# Mutating an antibody Fv against a Phage-Barnase-EndoU-ColicinE5/D-RelE like nuclease 2 domain-containing protein

The target was a Phage-Barnase-EndoU-ColicinE5/D-RelE like nuclease 2 domain-containing protein, or possibly one domain of it.

Target sequence (residues named without a prefix): MELEEPVLKILRKKYQPSSFIETHCNRYDMAFKTDKEGDAIVLVLGRKDDTGHIKGERFTRRLRQMANGRIVKEYWEHKGKAS

Starting Fv (heavy chain H: and light chain L:, each numbered sequentially): VH: EVQLVESGGGLVQPGGSLRLSCAASGFTFSDYAMNWVRQAPGKGLEWVGEIGNRNGKTTTHYAESVKGRFTISRDDSKNSLYLQMNSLKTEDTAVYYCARITPSYDENENDDDNDDPWGQGTTVTVSS VL: DIVMTQTPLSLSVTPGQPASISCKSSQSDFELLLEYLSNWVLQKPGQSPQRLIYEASNRASGVPDRFSGSGSGTDFTLKISRVEAEDVGVYYCMQLDAVYTFGQGTKLEIK

Predicted structure:
């Protein structure tokens, strides 16, 4: 399962380090966690239920950058449904 | 062969200073964040800190127990990681490990991310 | 700050018998995603630590298939289906969040 570009644009931004972030993209609710560098590393994408938890699909990010900022690896891996 | 070798441990009095080194080989050192982890005698593992390598900047993160007293640095041209320890306390007595710790991995490739090495450790004793 | 709580702290097992070690994370805000930050590490006597399990359930390279990890939410388990003499050592759960946090360790011994 591939993530669509509007979602990927949100995920590529830098955010506050080591944070839990909730937002929207089109009809999707998104929750993701950032690492110590402020990069998104895990994501749930779906719809919020009545308890405020997002039911949907889970993803993890593979990201490695060299010291000069060049990206060696960058992609999102689908890990299945959040339940 | 991927290797990490620590050195510089020894006996030091409380309030003293010591500098540890870690020599890396067998991987592209500059591509990885590097970590220090310690183990007090008879105790478990405790993360000390990390030095990163993203966005052309060297960023450091420390455990609260060492913040302000310890400084992590690296020299990518020498494949070397350093730990400067100042204002040492008896509770800093431990074996200090240099480690590459990679939070995520790539299942689709046989690459270095799955061979996260730890060194053999160097012993620091802080005693009167 | 996250606390990782392991049970038991010590385990004595007859060779060939199963073993199970539990780890609980104090973090509650990211329960759906915690398994992707969870690892198991083994330190054999006189050796450096080595990673056994990453992302809660995946074996690291070269780890025998008698080791399995599981868990979701804040609760994680390491199981050894048939303990062998070479499995002695101290097992740590570890969470790779902002601050890397180890559990207290579980010492596994042979009866």
């Amino acid at each position: 399962m591939e993530l669509e570009e509007p979602v990927l644009k949100i995920l590529r931004k830098k955010y506050q380090p080591s944070s839990f972030i909730e937002t929207h993209c089109n009809r999707y609710d998104m929750a993701f966690k950032t690492d110590k560098e402020g990069d998104a590393i895990v994501l749930v994408l779906g719809r919020k239920d009545d308890t405020g938890h997002i039911k949907g699909e889970r993803f993890t990010r593979r990201l490695r950058q060299m010291a000069n900022g060049r990206i060696v690896k960058e992609y999102w891996e689908h890990k299945g449904k959040a339940s | 062969e991927v290797q990490l070798v620590e050195s510089g441990g020894g006996l030091v009095q409380p309030g003293g200073s010591l500098r540890l080194s870690c020599a890396a080989s067998g991987f592209t050192f500059s591509d990885y964040a590097m970590n220090w982890v310690r183990q007090a005698p008879g105790k478990g593992l405790e993360w000390v800190g990390e030095i990163g390598n993203r966005n052309g900047k060297t960023t450091t993160h420390y455990a609260e127990s060492v913040k302000g007293r310890f400084t992590i640095s690296r020299d990518d041209s020498k494949n070397s990681l350093y730990l400067q320890m100042n204002s040492l306390k008896t509770e800093d007595t431990a074996v200090y490990y240099c480690a590459r710790i990679t939070p995520s991995y790539d299942e689709n490739e046989n690459d270095d991310d799955n061979d996260d090495p730890w060194g053999q450790g160097t012993t620091v004793t802080v005693s009167s | 700050d996250i606390v990782m709580t392991q049970t038991p702290l010590s385990l004595s097992v007859t060779p060939g018998q199963p073993a199970s070690i539990s780890c609980k994370s104090s973090q509650s805000d990211f329960e759906l995603l915690l398994e992707y930050l969870s690892n198991w590490v083994l330190q054999k006597p006189g050796q450096s630590p080595q990673r056994l399990i990453y992302e809660a359930s995946n074996r690291a390279s070269g780890v025998p298939d008698r080791f399995s990890g599981s868990g979701s939410g804040t609760d994680f388990t390491l199981k050894i289906s048939r303990v062998e003499a070479e499995d002695v050592g101290v097992y740590y759960c570890m969470q790779l969040d902002a601050v890397y946090t180890f559990g207290q360790g579980t010492k596994l011994e042979i009866k």

All structures and outcomes here were computed, not measured, with effects on binding estimated from models of each complex.

## Step 1: H:Gly56 to Tyr

Mutating H:Gly56 to Tyr in CDR-H2 ranked lower than the starting design, which remained the incumbent, or best design so far. The glycine had formed a backbone hydrogen bond with target Ala67. A bulky ring may have disturbed that close approach, but the variant could not be placed reliably enough to tell.

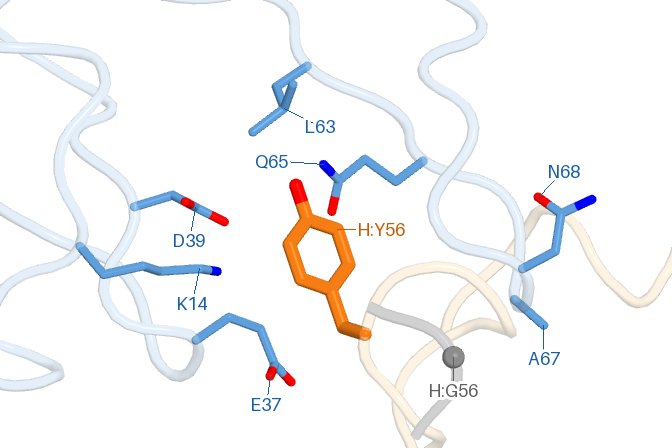
H:Gly56 to Tyr, laid onto the earlier pose near target Ala67 and Asn68, with the old side chain gray, the new one orange and target residues blue. In every panel, a dashed line is a polar contact in that particular model; the description keeps to bonds found in a majority of the models.

## Step 2: H:Glu50 to Gln and L:Tyr36 to Ser

Together, H:Glu50 to Gln and L:Tyr36 to Ser ranked lower and were dropped. In CDR-H2, H:Glu50 had formed a salt bridge with target Lys36, which neutral glutamine cannot do. In CDR-L1, L:Tyr36 had hydrogen-bonded to target Arg58 and rested against Arg58, Thr60 and Lys79. The variant had no dependable pose, and neither mutation could be blamed separately.

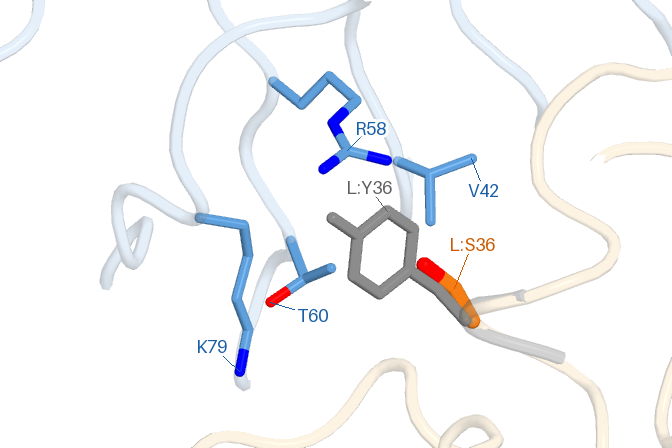
L:Tyr36 to Ser, laid onto the earlier pose, with target Val42, Arg58, Thr60 and Lys79.

## Step 3: H:Glu109 to Asp and L:Tyr36 to Ala

The pairing of H:Glu109 to Asp with L:Tyr36 to Ala ranked about level with the incumbent and was not kept. Alanine gave up the tyrosine's contacts and only grazed target Val42. Meanwhile the pose shifted, and H:Asp109 in CDR-H3 exchanged the glutamate's salt bridge to target Lys73 for one to Arg64, adding hydrogen bonds to Tyr75 and the Leu63 backbone. Gains may have offset losses, or neither mutation mattered much.

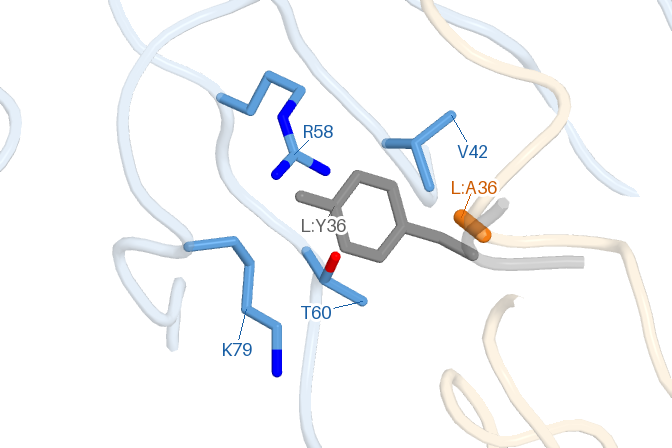
L:Tyr36 to Ala, with target Val42, Arg58, Thr60 and Lys79.

## Step 4: H:Tyr105 to Glu

Changing H:Tyr105 to Glu in CDR-H3 lowered the ranking, so tyrosine stayed. Its hydrogen bond to target Arg62 had used its backbone, which glutamate could also supply. That contact therefore did not explain the result, and the variant's pose was too uncertain to interpret.

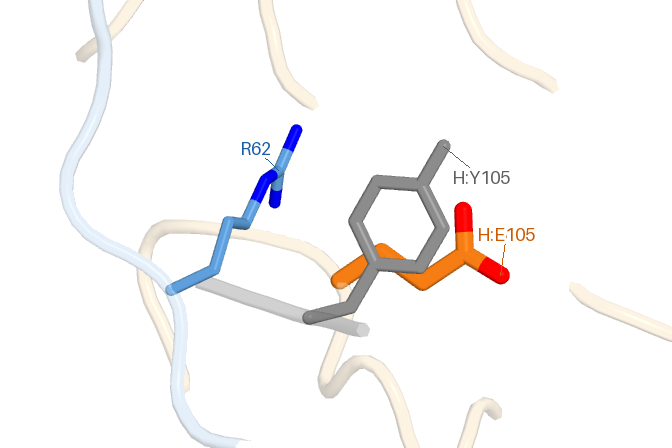
H:Tyr105 to Glu beside target Arg62.

## Step 5: H:Gly52 to Arg

With H:Gly52 to Arg, the design ranked far higher and became the incumbent. This CDR-H2 glycine had only brushed target Glu37, whereas arginine reached Asp35 and formed a salt bridge. A long, positive side chain plausibly suited the acidic target loop carrying Asp35, Glu37 and Asp39.

The pose also moved. H:Tyr105 gained packing against target Ile41 and a backbone hydrogen bond to Arg61, while H:Tyr32 lost its hold on target Arg64. The benefit may thus have reflected the wider rearrangement as well as the new charge pair.

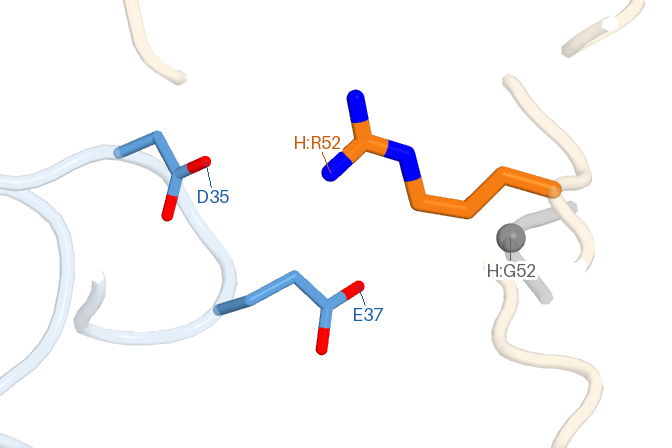
H:Gly52 to Arg, with target Asp35 and Glu37.

## Step 6: H:Asp31 to Ser

H:Asp31 to Ser in CDR-H1 ranked higher and was carried forward. The aspartate had no consistent target contact in the incumbent, and serine only skimmed the stretch from target Met66 to Gly69. The clearer gains were nearby: H:Thr28 settled against target Ala67, and H:Ser30 hydrogen-bonded to the backbone of target Asn68. A small, neutral residue may have let the loop approach without the cost of stripping water from an unpaired charge.

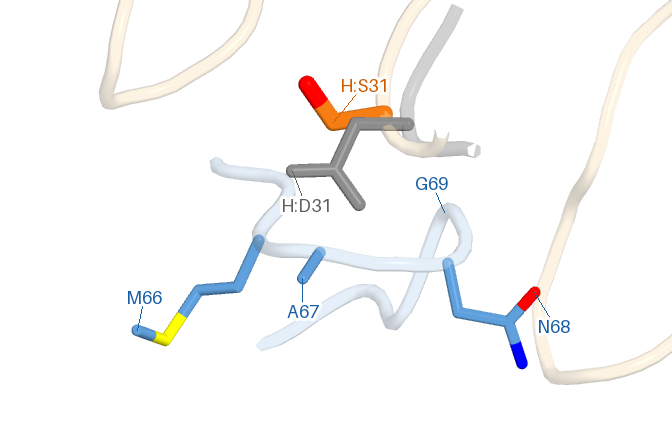
H:Asp31 to Ser, with target Met66, Ala67, Asn68 and Gly69.

## Step 7: L:Tyr100 to Phe

The ranking was essentially unchanged by L:Tyr100 to Phe in CDR-L3, and the incumbent stood. Both rings made only glancing contact with target Lys36. Because phenylalanine is tyrosine without its hydroxyl, the comparison suggested that this group contributed little.

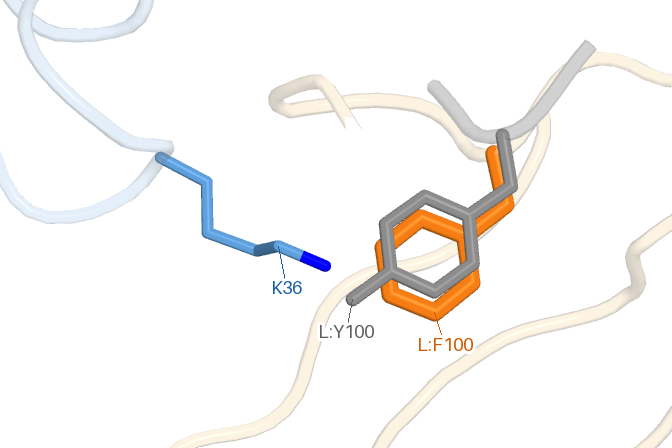
L:Tyr100 to Phe beside target Lys36.

## Step 8: L:Tyr36 to Leu

On its own, L:Tyr36 to Leu ranked about the same as the incumbent and was not adopted. Leucine lost the hydrogen bond to target Arg58 and the packing against Arg58 and Thr60, but lay against Val42 and Lys79. Different nonpolar contacts apparently served about equally well on these strands. This tolerance hinted that losing H:Glu50 had mattered in step 2, although serine was never tested alone.

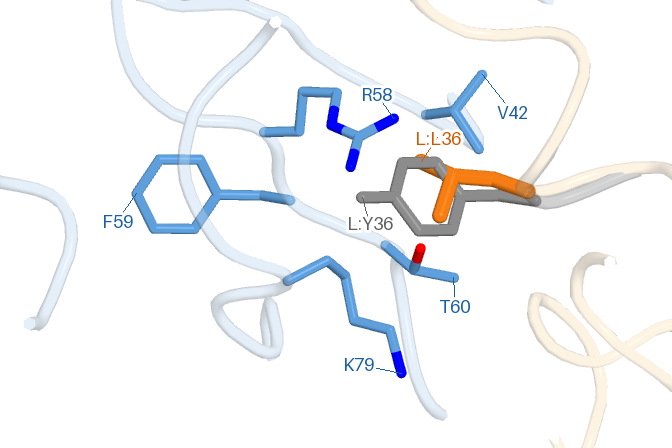
L:Tyr36 to Leu, with target Val42, Arg58, Thr60 and Lys79.

## Step 9: H:Asp106 to Ile and L:Glu31 to Lys

Combining H:Asp106 to Ile with L:Glu31 to Lys gave a design that ranked higher, and both mutations entered the incumbent. In CDR-H3, the aspartate had made a salt bridge with target Arg61 and a backbone hydrogen bond to Gln65, but sat close to the similarly charged Asp35. Isoleucine instead packed against target Leu63 and Gln65, and neighboring H:Tyr105 gained a hydrogen bond to target Asp35.

In CDR-L1, the glutamate had scarcely reached target His53. Lysine lay against Phe20 and His53 and formed a salt bridge with Glu22. Relief of repulsion and a new charge pair were both plausible benefits, but this step could not divide the credit.

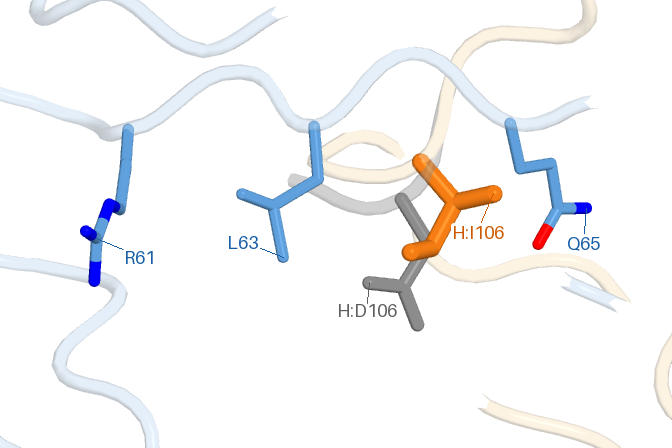
H:Asp106 to Ile, with target Arg61, Leu63 and Gln65.

## Step 10: H:Tyr32 to Arg

H:Tyr32 to Arg in CDR-H1 ranked lower and was set aside. Tyrosine had lightly touched target Gln65, while arginine found no stable partner. Elsewhere, H:Asn108 lost its hydrogen bond to target Gln65, and H:Glu109 its salt bridge with target Arg64. The cost therefore seemed indirect, and new contacts in CDR-H2 evidently did not repay it.

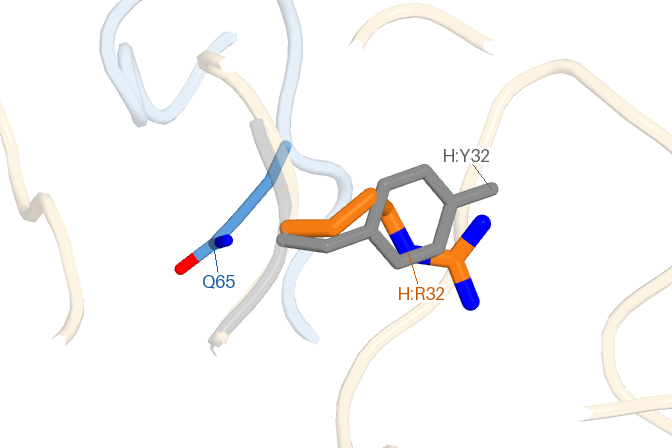
H:Tyr32 to Arg, with target Gln65.

## Step 11: H:Ser30 to Glu

The variant carrying H:Ser30 to Glu ranked below the incumbent, which kept its serine. That CDR-H1 residue had hydrogen-bonded to the backbone of target Asn68 through both its own backbone and its hydroxyl. Glutamate lay against Ala67 and Asn68 without those bonds. Although H:Ser31 gained hydrogen bonds nearby, a short donor appeared to fit here better than a long acid.

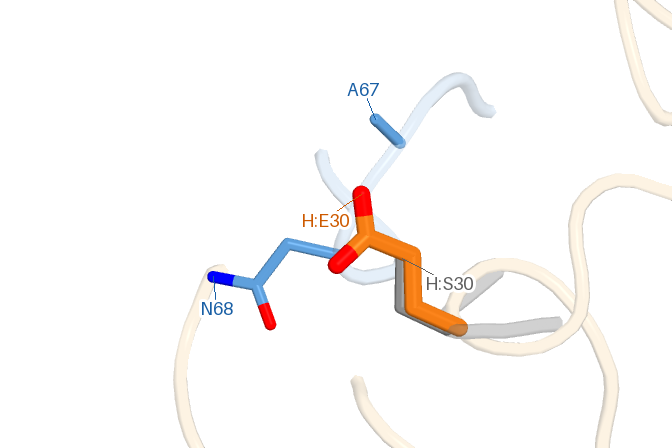
H:Ser30 to Glu, with target Ala67 and Asn68.

## Step 12: H:Gly56 to Gln and L:Leu33 to Ile

Introduced together, H:Gly56 to Gln and L:Leu33 to Ile ranked far lower and were discarded. The heavy-chain mutation traded a faint contact with target Asn68 for an equally faint one with Glu37. The CDR-L1 mutation moved that residue's packing from target Arg58 to Lys33 and Val42.

H:Ser30 also lost its hydrogen bonds and packing with target Asn68, though other hydrogen bonds formed nearby. Taken with step 1, this suggested that H:Gly56 was hard to replace, but the light-chain mutation may have shared responsibility.

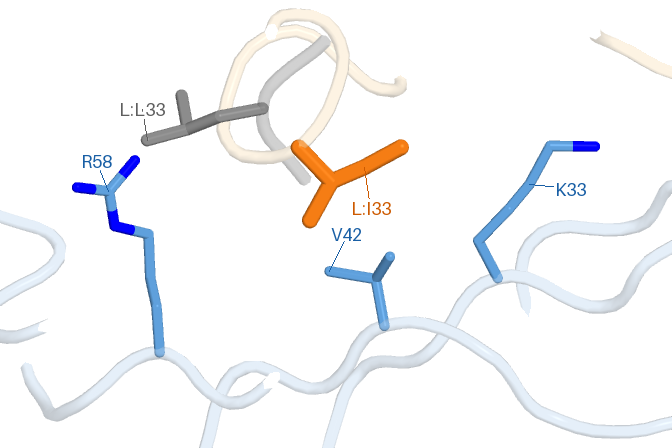
L:Leu33 to Ile, with target Lys33, Val42 and Arg58.

## Step 13: H:Tyr105 to Met and L:Glu35 to Tyr

H:Tyr105 to Met with L:Glu35 to Tyr ranked lower, leaving the incumbent in place. Methionine preserved the packing against target Ile41 and the backbone bond with Leu63, but lost the hydrogen bond to Asp35 and the packing against Asp35 and Leu63. In CDR-L1, tyrosine replaced a salt bridge to target Arg58 with packing alone. Each mutation removed a polar interaction, so either could have caused the decline.

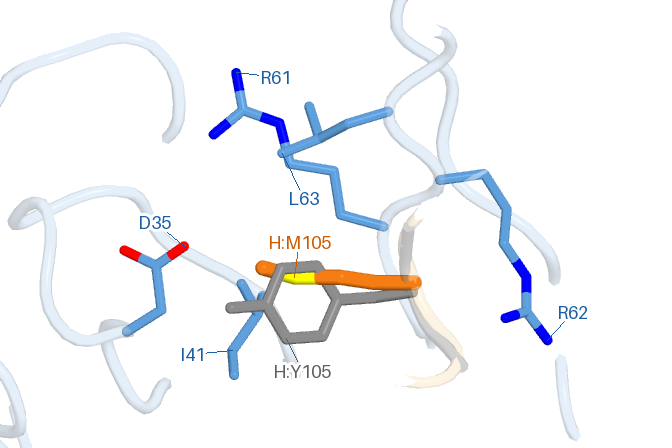
H:Tyr105 to Met, with target Asp35, Ile41 and Leu63.

## Step 14: H:Ile106 to Val

Shortening H:Ile106 to Val lowered the ranking, and isoleucine was retained. Valine still touched target Gln65 but no longer reached Leu63. Along CDR-H3, H:Glu107 lost packing against target Arg64 and Tyr75, and H:Asn108 lost its hydrogen bond to target Gln65. Removing a single carbon may have altered how the loop was seated.

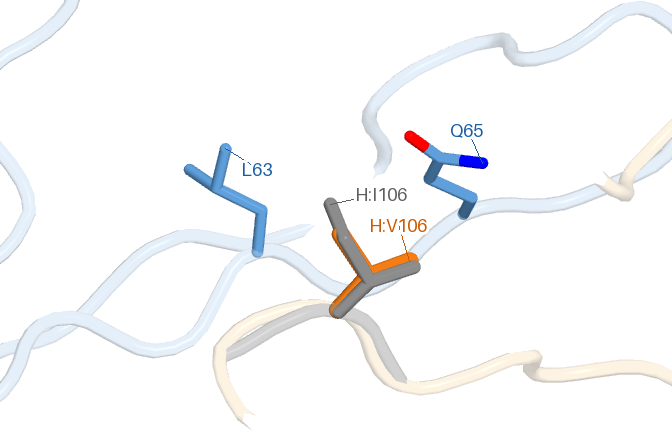
H:Ile106 to Val, with target Leu63 and Gln65.

## Step 15: H:Ile106 to Glu

H:Ile106 to Glu ranked about even with the incumbent and did not replace it. Glutamate made only marginal contact with target Leu63 and Gln65, while H:Arg52 gained a possibly compensating salt bridge with target Glu37. Since glutamate surrendered packing without valine's penalty, a simple need for a hydrophobic side chain could not explain this position.

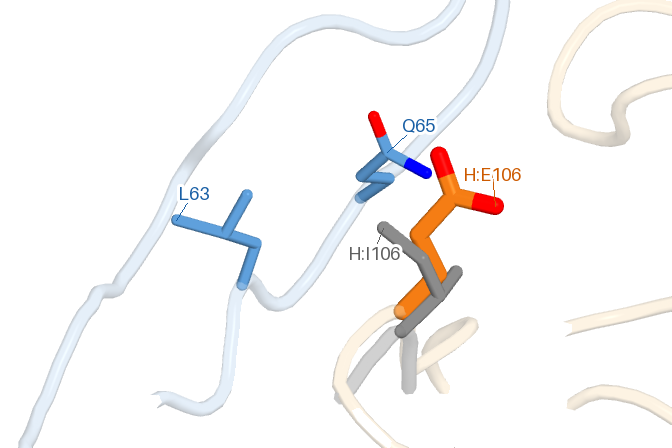
H:Ile106 to Glu, with target Leu63 and Gln65.

## The final design

The best design was the incumbent from step 9, which ranked far higher than the start and had a confidently predicted interface. It carried H:Asp31 to Ser, H:Gly52 to Arg, H:Asp106 to Ile and L:Glu31 to Lys.

Final sequence: VH: EVQLVESGGGLVQPGGSLRLSCAASGFTFSSYAMNWVRQAPGKGLEWVGEIRNRNGKTTTHYAESVKGRFTISRDDSKNSLYLQMNSLKTEDTAVYYCARITPSYIENENDDDNDDPWGQGTTVTVSS VL: DIVMTQTPLSLSVTPGQPASISCKSSQSDFKLLLEYLSNWVLQKPGQSPQRLIYEASNRASGVPDRFSGSGSGTDFTLKISRVEAEDVGVYYCMQLDAVYTFGQGTKLEIK

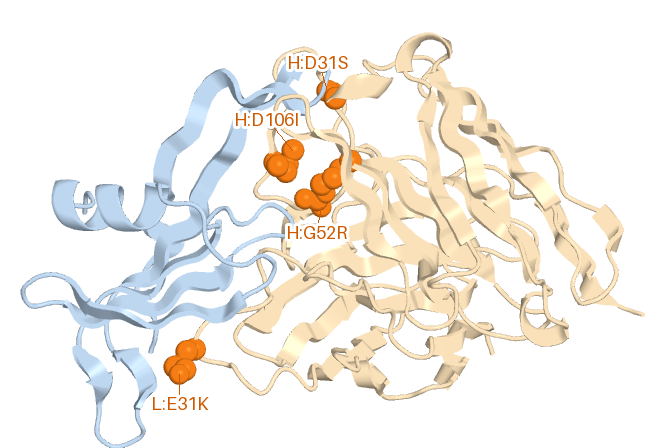
The whole final complex, with the target pale blue, the binder pale orange and side chains that differ from the start as orange spheres.

## What this target wants from a binder

The predictions favored positive side chains facing the target loop from Asp35 to Asp39. H:Arg52 brought the largest gain in predicted binding, although in the final model it lay against target Glu37 while H:Arg54 bridged to Asp35 and Asp39. Target Lys36, within that loop, paired with the acidic H:Glu50.

Along target Arg62 to Ile71, the models favored close backbone hydrogen bonding, with small, neutral residues at H:Ser30, H:Ser31 and H:Gly56. In CDR-H3, H:Glu107 and H:Glu109 paired with target Arg64, and H:Tyr105 offered a ring to target Ile41 and Leu63 and a hydroxyl to Asp35. H:Ile106 could give way to glutamate, but valine ranked lower.

In the light chain, the favored design matched charges, placing L:Lys31 with target Glu22, L:Glu35 with Arg58, L:Glu55 with Arg62 and L:Asp97 with Lys33. There was room for leucine in place of L:Tyr36 and phenylalanine in place of L:Tyr100.

The predictions argued against bulk at H:Gly56, glutamate at H:Ser30 or H:Tyr105, aspartate at H:Ser31 and arginine at H:Tyr32. Keeping H:Glu50, L:Leu33 and L:Glu35 also looked prudent, though each was changed only alongside another mutation.